Editing a three-helix minibinder against the repressor NadR

NadR is a transcription repressor from Bacillota, the bacterial group that includes Bacillus; the chain used here may be only one domain of it. The binder is a 68-residue minibinder made of three helices. This post follows a series of small changes to it, each made on the best design so far, which I call the template. In what follows, structures and effects on binding alike were computed, not measured at the bench.

The target sequence: MSGEERRAQIIEKLKSSTRPISGSAFAREFHVSRQVIVQDIALLRAAGSKILSASRGYLLMQPEYVTRVFKVHHTEQQVEEELNLFVDYGGIVQDVFIYHKVYGLVRVPMNIRSRRDVRSYIDKINAGQSRPLSGATSGYHYHTIAADSEEILDQIQERLAAEGYLAKLQDYEPVDFWGSKQTS

The starting binder: SSSSASELRDQLQRLLEAVERKAENGKMTEDEKEFIKLLRRMLEFFDEHNFSDDDDEQFFSALMAILS

The predicted pose of the binder on its target:
Amino acid sequence: MSGEERRAQIIEKLKSSTRPISGSAFAREFHVSRQVIVQDIALLRAAGSKILSASRGYLLMQPEYVTRVFKVHHTEQQVEEELNLFVDYGGIVQDVFIYHKVYGLVRVPMNIRSRRDVRSYIDKINAGQSRPLSGATSGYHYHTIAADSEEILDQIQERLAAEGYLAKLQDYEPVDFWGSKQTS
Amino acid sequence: SSSSASELRDQLQRLLEAVERKAENGKMTEDEKEFIKLLRRMLEFFDEHNFSDDDDEQFFSALMAILS
């Protein structure tokens, strides 16, 4: 088992546990020294995992946010308005992607959290380094939005629909692009 | 310092080639025609910008967000 595979399994076990798991327990399970587990935990923390050290072992601090994918359609002139809608309701725009049911997806991270971030993003679009892209799927694209609660995501969805930006996700479209935290 | 620009361009190129191969075997749907237009447009943008090794992901997100 590679160190990368072992670290992935450590995370999965921490995700499914409500109790601390000791370094000795991981060392026994994976047939490695406790020092190797300490190194694994350090590497996972450096990669962004919020692993707490308690007296009885390790805990993973679960994200306190929920995510939802919104399929959207709008004009170039409406990009800033759409992005402001997300952040004004307390959403975080994590990415933009295009998707085709046969050919797959292409995703770019965004991490837009405020109107200031939206303005910076729009300024990059307007910098004259590239021409505007045309929409290949009648202008449809997707955003993964993180928020503190499902109620916030519901409000965003209602407002996107009211502005005419929201397109319906079909049953074949993946709603769990990034893991198991999706809700319908 | 990753080659994320090159990786993204390669991904777009592979997707375009996959769609074109299926198109040789029959009629394209309207959504496939639109997807090819998007992929070609994005590859044109990559070629016009002369992307190199460590181009900023924020610049890529800006490029992608111009989908309309």
């Amino acid at each position: 088992m590679s160190g990368e595979e072992r670290r992935a399994q450590i995370i999965e076990k921490l995700k499914s546990s409500t109790r601390p798991i000791s370094g000795s327990a991981f060392a026994r399970e994976f047939h490695v020294s406790r020092q190797v587990i300490v190194q694994d935990i350090a590497l996972l923390r450096a990669a962004g995992s919020k692993i707490l050290s308690a007296s009885r072992g390790y805990l993973l601090m679960q994200p306190e946010y929920v995510t939802r994918v919104f399929k959207v359609h709008h004009t170039e002139q409406q990009v800033e308005e759409e992005l402001n809608l997300f952040v004004d309701y307390g959403g975080i725009v994590q990415d933009v992607f295009i998707y085709h049911k046969v050919y797959g997806l292409v995703r770019v991270p965004m991490n837009i959290r405020s109107r200031r971030d939206v303005r910076s993003y729009i300024d990059k679009i307007n910098a004259g380094q590239s021409r505007p892209l045309s929409g290949a799927t009648s202008g449809y694209h997707y955003h993964t939005i993180a928020a503190d609660s499902e109620e916030i995501l519901d409000q965003i969805q209602e407002r996107l629909a009211a502005e005419g930006y929201l397109a319906k996700l079909q049953d074949y479209e993946p709603v769990d692009f990034w893991g198991s935290k999706q809700t319908s | 310092s990753s080659s994320s620009a090159s990786e993204l361009r390669d991904q777009l190129q592979r997707l375009l080639e996959a769609v074109e191969r299926k198109a040789e075997n029959g009629k394209m749907t309207e959504d496939e025609k639109e997807f090819i237009k998007l992929l070609r447009r994005m590859l044109e943008f990559f070629d016009e910008h002369n992307f190199s090794d460590d181009d900023d992901e924020q610049f890529f997100s800006a490029l992608m967000a111009i989908l309309s």

The site on NadR is mostly a sheet surface. Its strands supply V96, I98, H100, Y103, V106 and V108, a largely greasy patch with an aromatic ring at one side. Around it lie the helix residues Y121, K124 and I125, and loops carrying R131, L133, A136 and T137. In the starting model, the binder's helix 1 set L12 against the target's V106, and L15 and V19 against its Y103. Helix 2 placed F35 over I98, H100 and Y103, with F45 and E48 near R131. Helix 3 brought M64 to V96 and V108.

The first variant carried L63D, in helix 3 of the binder. A note on L63D: predicted binding went down. L63 had made no steady contact with the target, and with D63 the model settled on no clear pose, so there were no new contacts to read. Swapping a greasy side chain for a charged one may have disturbed a mostly nonpolar neighborhood. The template stayed as it was.

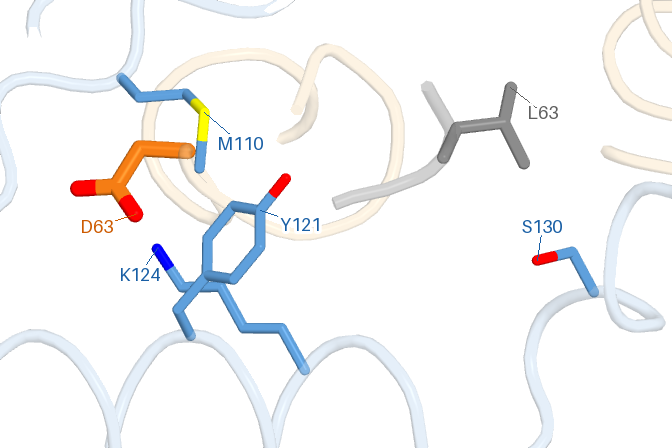
L63D laid onto the earlier design's pose, with the old side chain in gray, the new one in orange and the target's M110, Y121, K124 and S130 in blue. Throughout, dashed lines are the polar contacts of just the one model drawn; the text counts only contacts that most of the models share.

Next came S68Q, at the binder's final residue, in the loose tail after helix 3. The predicted affinity conferred by S68Q trailed that of the template. S68 had only brushed the target's H74, T75, E76 and V79. Glutamine is longer and still polar, but the variant gave no well-defined pose, and the contacts don't explain the drop. The serine was kept.

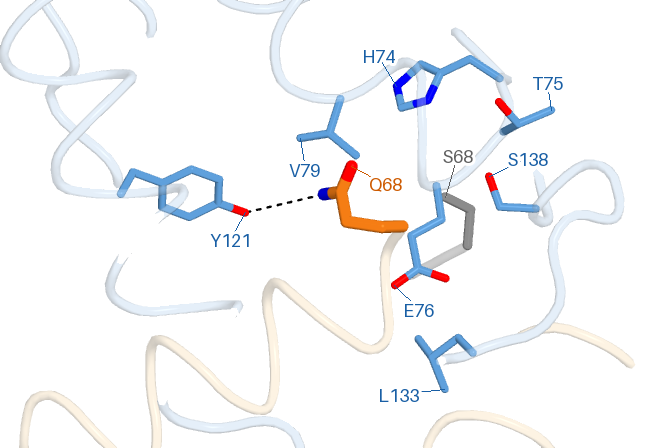
S68Q at the end of the binder, with the target's H74, T75, E76, V79, Y121, L133 and S138.

The third variant was F45M, in helix 2. With F45M in place, the target was predicted to be engaged worse than by the template. F45 had rested on the target's R131 and L133, a pairing of a flat aromatic ring with a cation and a greasy side chain. Methionine is greasy too but has no ring, which may be what was missed; the model offered no dependable pose to check this against. F45 remained.

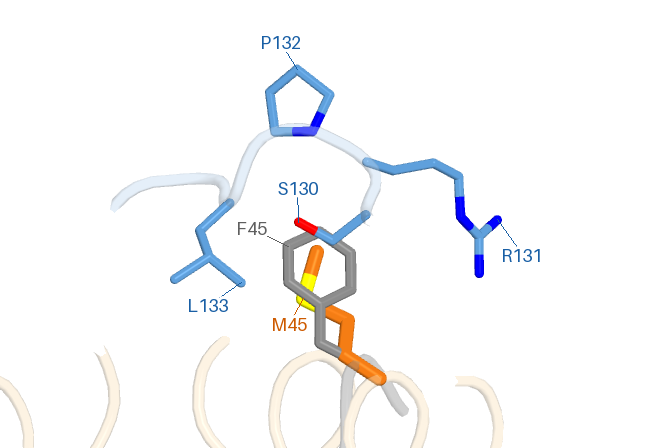
F45M laid onto the earlier design's pose, with the target's S130, R131, P132 and L133.

Attention then moved to helix 1 with L15M. What happened to predicted binding with L15M was that it went up. L15 had touched only the target's Y103, whereas M15 reached Y103, G104 and V106. Methionine's longer, flexible, still nonpolar chain plausibly covered more of the strand. M15 was carried forward into the template.

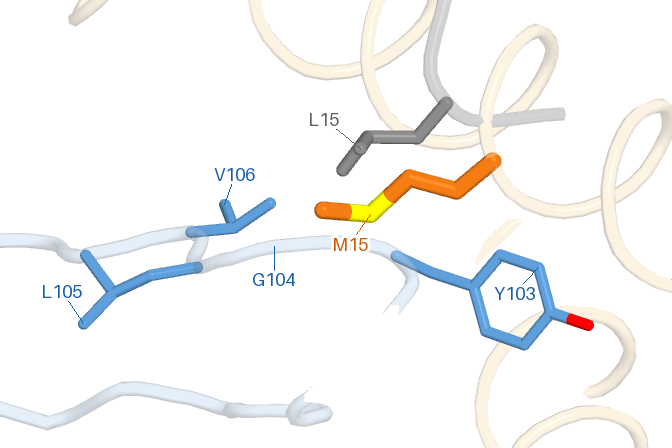
L15M beside the target's Y103, G104, L105 and V106.

F59V followed, in helix 3. Regarding NadR, the F59V variant was predicted to be a better binder than the template. Neither the phenylalanine nor the valine made steady contact with the target, so the contacts give no reason for the gain. Any benefit may have been indirect, through the binder's own packing, but nothing here shows that. V59 joined M15 in the template.

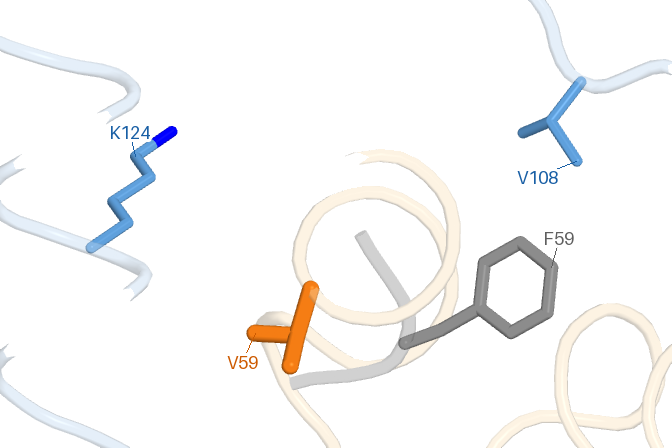
F59V in helix 3, with the target's V108 and K124.

The next variant returned to position 15 with M15Q. For the M15Q variant, the interface with the target was predicted to bind far worse. On this template M15 lay against the target's Y103, G104, L105 and V106. Glutamine is about as long but polar, so lost greasy contact is a possible cost, though the variant had no settled pose from which to confirm it. M15 stayed.

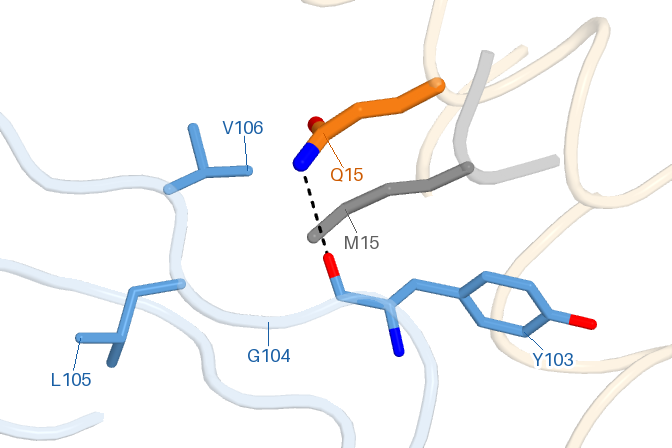
M15Q beside the target's Y103, G104, L105 and V106.

M64A came next, cutting back a large side chain in helix 3. A note on M64A: predicted binding went up, and by a large margin. M64 had been buried among the target's V96, F97, I98, V106 and V108. A64 instead sat against M110 and Y121, because the whole binder shifted. In the new pose F35 gained V106, L38 gained T137, and R41 hydrogen-bonded to the backbone of P132. In exchange, L8 lost V108, Q11 lost V106, and R41 lost a salt bridge with E76. The likeliest reading is that a smaller side chain let the helix settle differently, with the gain belonging to the new pose as a whole. A64 was carried forward.

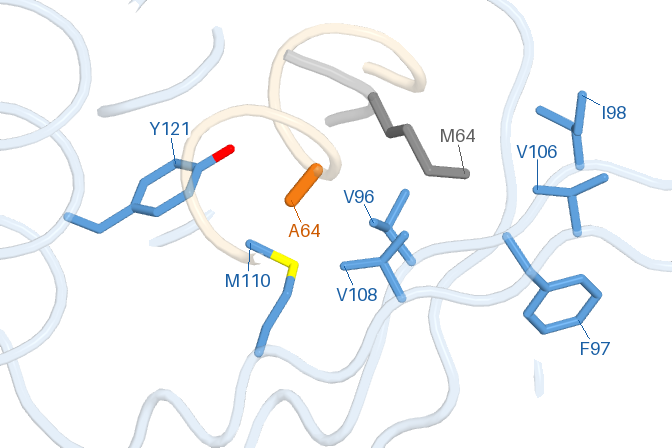
M64A with the target's V96, F97, I98, V106, V108, M110 and Y121.

Then V19S was tried in helix 1. The predicted affinity conferred by V19S was about equal to that of the template. Both V19 and S19 rested on the target's Y103. Around them, E32 picked up H100 and I36 picked up Y103, while A18 lost Y103, F35 lost V106 and R41 lost its hydrogen bond to P132. Serine is smaller and more polar, yet this spot seemed to ask little of its side chain. V19 was kept.

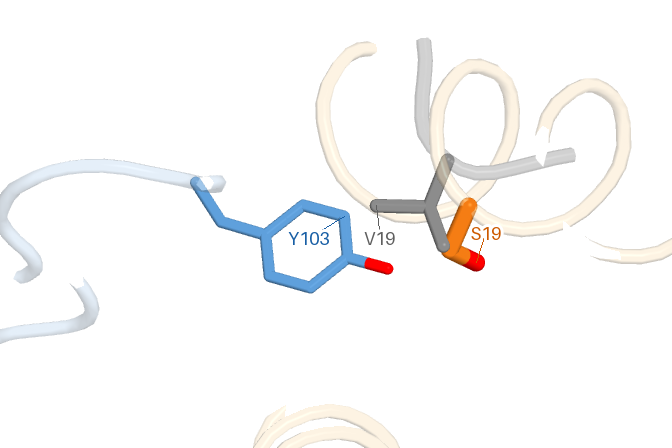
V19S against the target's Y103.

Its neighbor was changed next, with A18L. With A18L in place, the target was predicted to be engaged about as well as by the template. A18 already touched the target's Y103, and so did L18. The extra greasy bulk gained no new target residue, which may be why it brought no benefit; R41's hydrogen bond to P132 was again absent. A18 stayed.

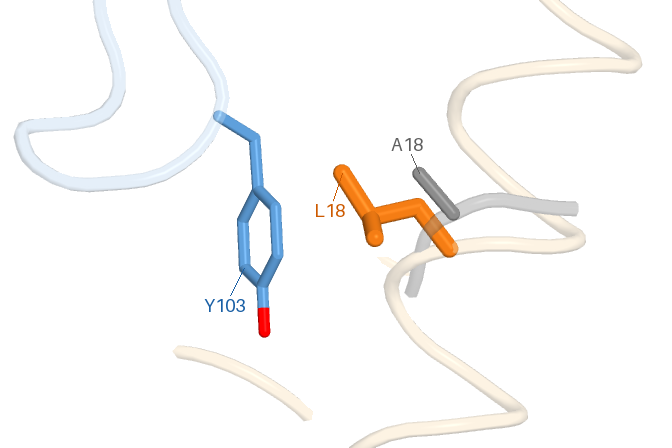
A18L against the target's Y103.

The next variant, E48S, removed a charge near the end of helix 2. What happened to predicted binding with E48S was that it stayed about where it was. E48 had formed a salt bridge with the target's R131, and S48 had no steady contact at all. That bridge, probably exposed to water, seemed to contribute little. E48 was retained.

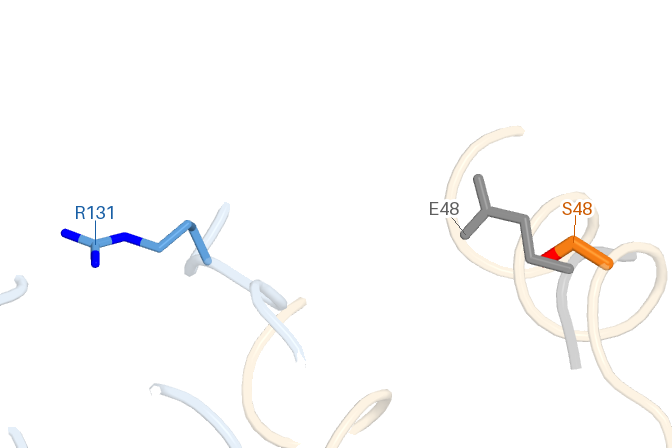
E48S near the target's R131.

Two substitutions in helix 2 then came together: D31I and E48H. Regarding NadR, the D31I and E48H variant was predicted to be a worse binder than the template. D31 had hydrogen-bonded to the target's H100, which I31 only grazed, and H48 lacked the salt bridge to R131. Elsewhere E34 gained A136, L38 traded T137 for L133, I66 gained a backbone hydrogen bond with L133, and R41 lost P132. Since E48S had cost almost nothing, suspicion falls on D31I, where a greasy side chain cannot replace the hydrogen bond. Neither change was tested alone, so this remains open. Both were dropped.

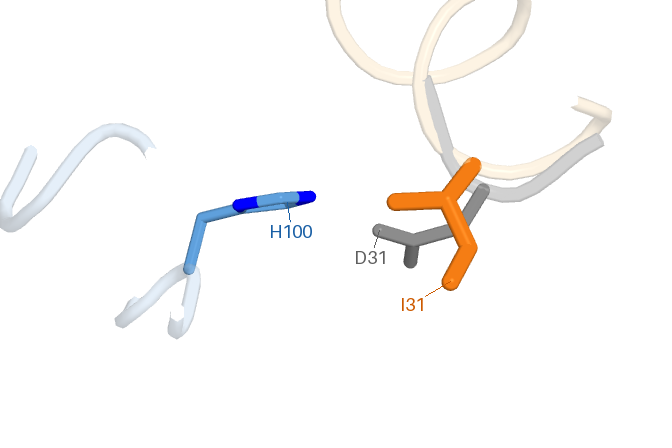
D31I beside the target's H100.

Another pair followed, one at each end of the binder: S2Q and S68T. For the S2Q and S68T variant, the interface with the target was predicted to bind about the same. S2 had only skimmed the target's R107, and Q2 touched nothing steadily. T68 packed on V96 and H141 and hydrogen-bonded to Y121, where S68 had made only fleeting contact. A64 gained V108, but L38 lost T137, S61 lost Y121 and L67 lost V106, so the tail's new contacts may simply have been offset. Neither change was carried forward.

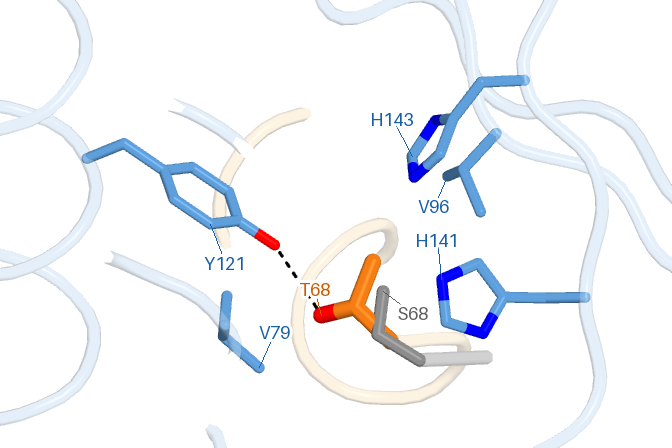
S68T with the target's V79, V96, Y121, H141 and H143.

E48D came next, keeping the charge but shortening the side chain. A note on E48D: predicted binding stayed about level. The salt bridge from E48 to the target's R131 was gone, as D48 was probably too short to hold it. As with serine, losing the bridge made little difference. E48 stayed.

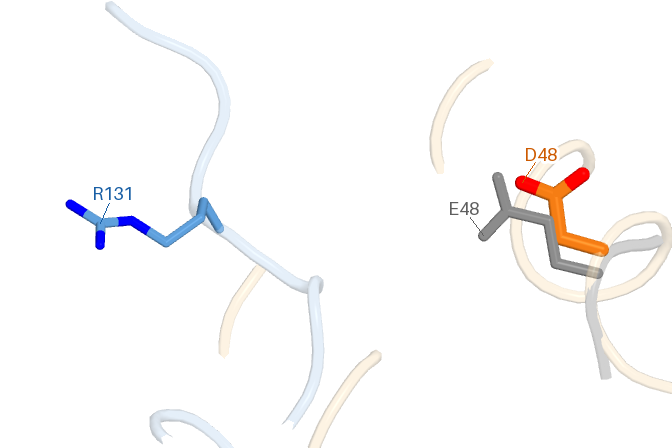
E48D near the target's R131.

The same shortening was tried in helix 3 with E57D. The predicted affinity conferred by E57D roughly matched that of the template. E57 had a salt bridge with the target's K124, which D57 scarcely reached, and R41 lost its hydrogen bond to P132. An interaction at the rim of the site may simply be worth little. E57 was kept for the moment.

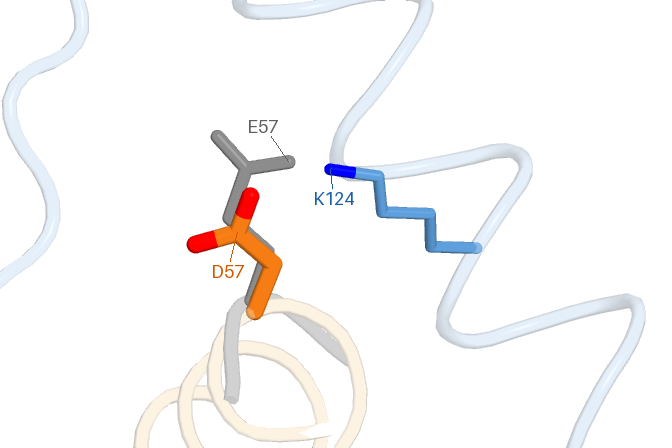
E57D near the target's K124.

E57D then reappeared alongside L38T, in helix 2. With L38T and E57D in place, the target was predicted to be engaged better than by the template. L38 had packed on the target's I98 and T137. T38 kept both and added a hydrogen bond to the backbone of A136, while R41 also came to rest on A136. D57 again barely met K124. Because E57D alone had been about neutral on this same template, the gain points to L38T, plausibly because threonine pairs a small greasy face with a polar group. L38T was not tried by itself. Both substitutions were carried forward.

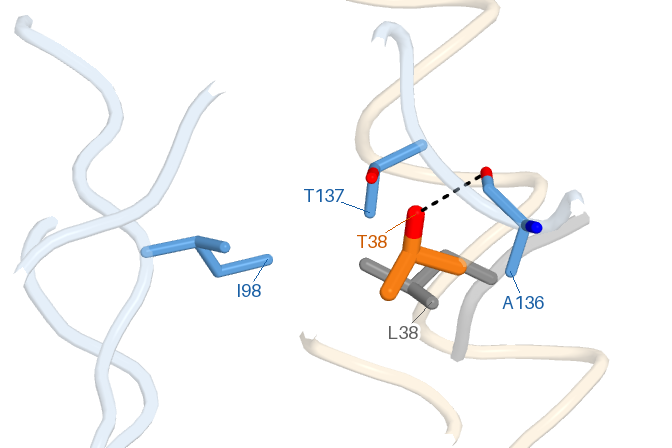
L38T with the target's I98, A136 and T137.

Position 38 was changed again, with T38E. What happened to predicted binding with T38E was that it went down. E38 still packed on the target's I98 but lost T137 and the hydrogen bond to A136. F35 exchanged V106 for Y99, and E44 lost its salt bridge with R131. A longer, charged side chain probably suits this partly greasy pocket poorly. T38 stayed.

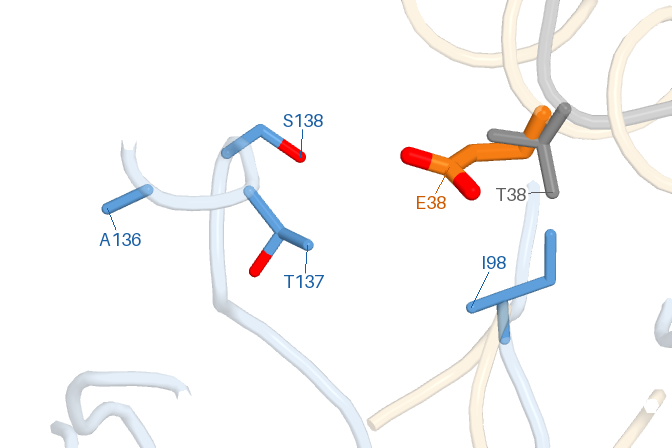
T38E with the target's I98, A136, T137 and S138.

M15Q was then tried once more, on the updated template. Regarding NadR, the M15Q variant was predicted to be about as good a binder as the template. M15 had packed on the target's Y103 and V106; Q15 instead hydrogen-bonded to the backbone of Y103 and L105. Those polar contacts may have made up for the greasy ones. The same substitution had looked far worse before the binder shifted, so its effect depends on the pose around it. M15 was kept.

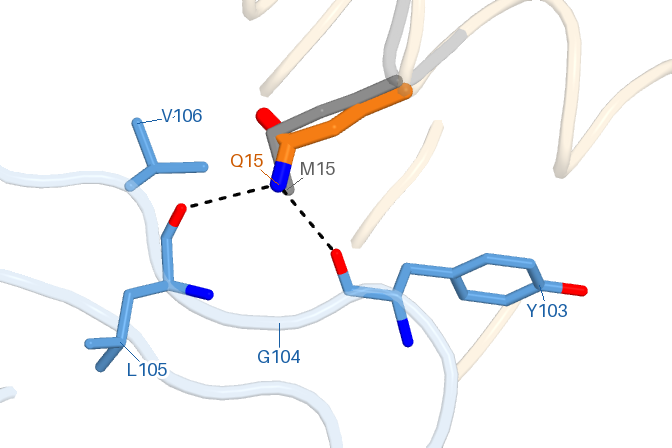
M15Q, on the later template, beside the target's Y103, G104, L105 and V106.

That leaves the template with L15M, L38T, E57D, F59V and M64A as the best design of the series, predicted to bind far better than the starting one.

The final binder: SSSSASELRDQLQRMLEAVERKAENGKMTEDEKEFIKTLRRMLEFFDEHNFSDDDDDQVFSALAAILS

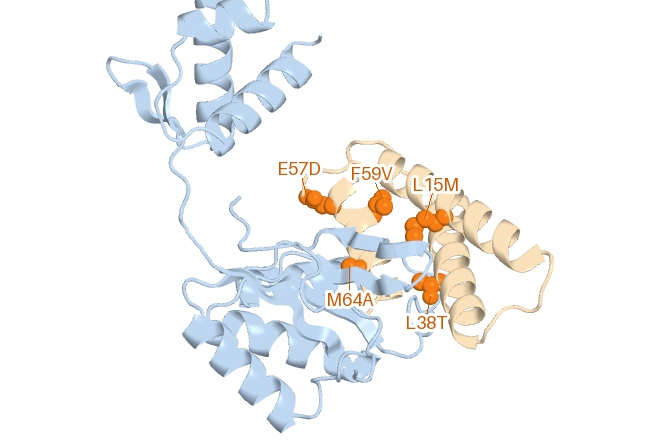
The whole final complex, with the target in pale blue, the binder in pale orange, and the side chains that differ from the start as orange spheres.

What does this face of NadR want from a binder? The predictions favor a greasy core with polar groups placed where they can pair. In the final model, F35 spans the target's I98, H100, Y103 and V106, while L12 and L67 cover more of the valine-rich strands. Position 45 favors phenylalanine over methionine beside R131 and L133. Position 64 favors a small alanine near M110 and Y121, and bulky methionine there is best avoided.

Position 38 favors threonine, which can touch I98 and T137 and also bond to the backbone at A136; glutamate did worse. At position 15, methionine improved on leucine, and glutamine was tolerated only in the later pose. D31 is worth keeping for its hydrogen bond to H100, though the evidence comes from a paired change. A charge at position 63 is best avoided, as is glutamine at 68, where serine and threonine did about equally well.

Some positions look forgiving. Positions 18 and 19 beside Y103 tolerated changes in size or polarity, and the salt bridges from E48 to R131 and from E57 to K124 could be lost at little predicted cost. Valine at 59 helped for reasons the contacts don't reveal. On this site, the predictions favor side chains that fit the strands and loops closely over extra bulk or extra charge at the rim.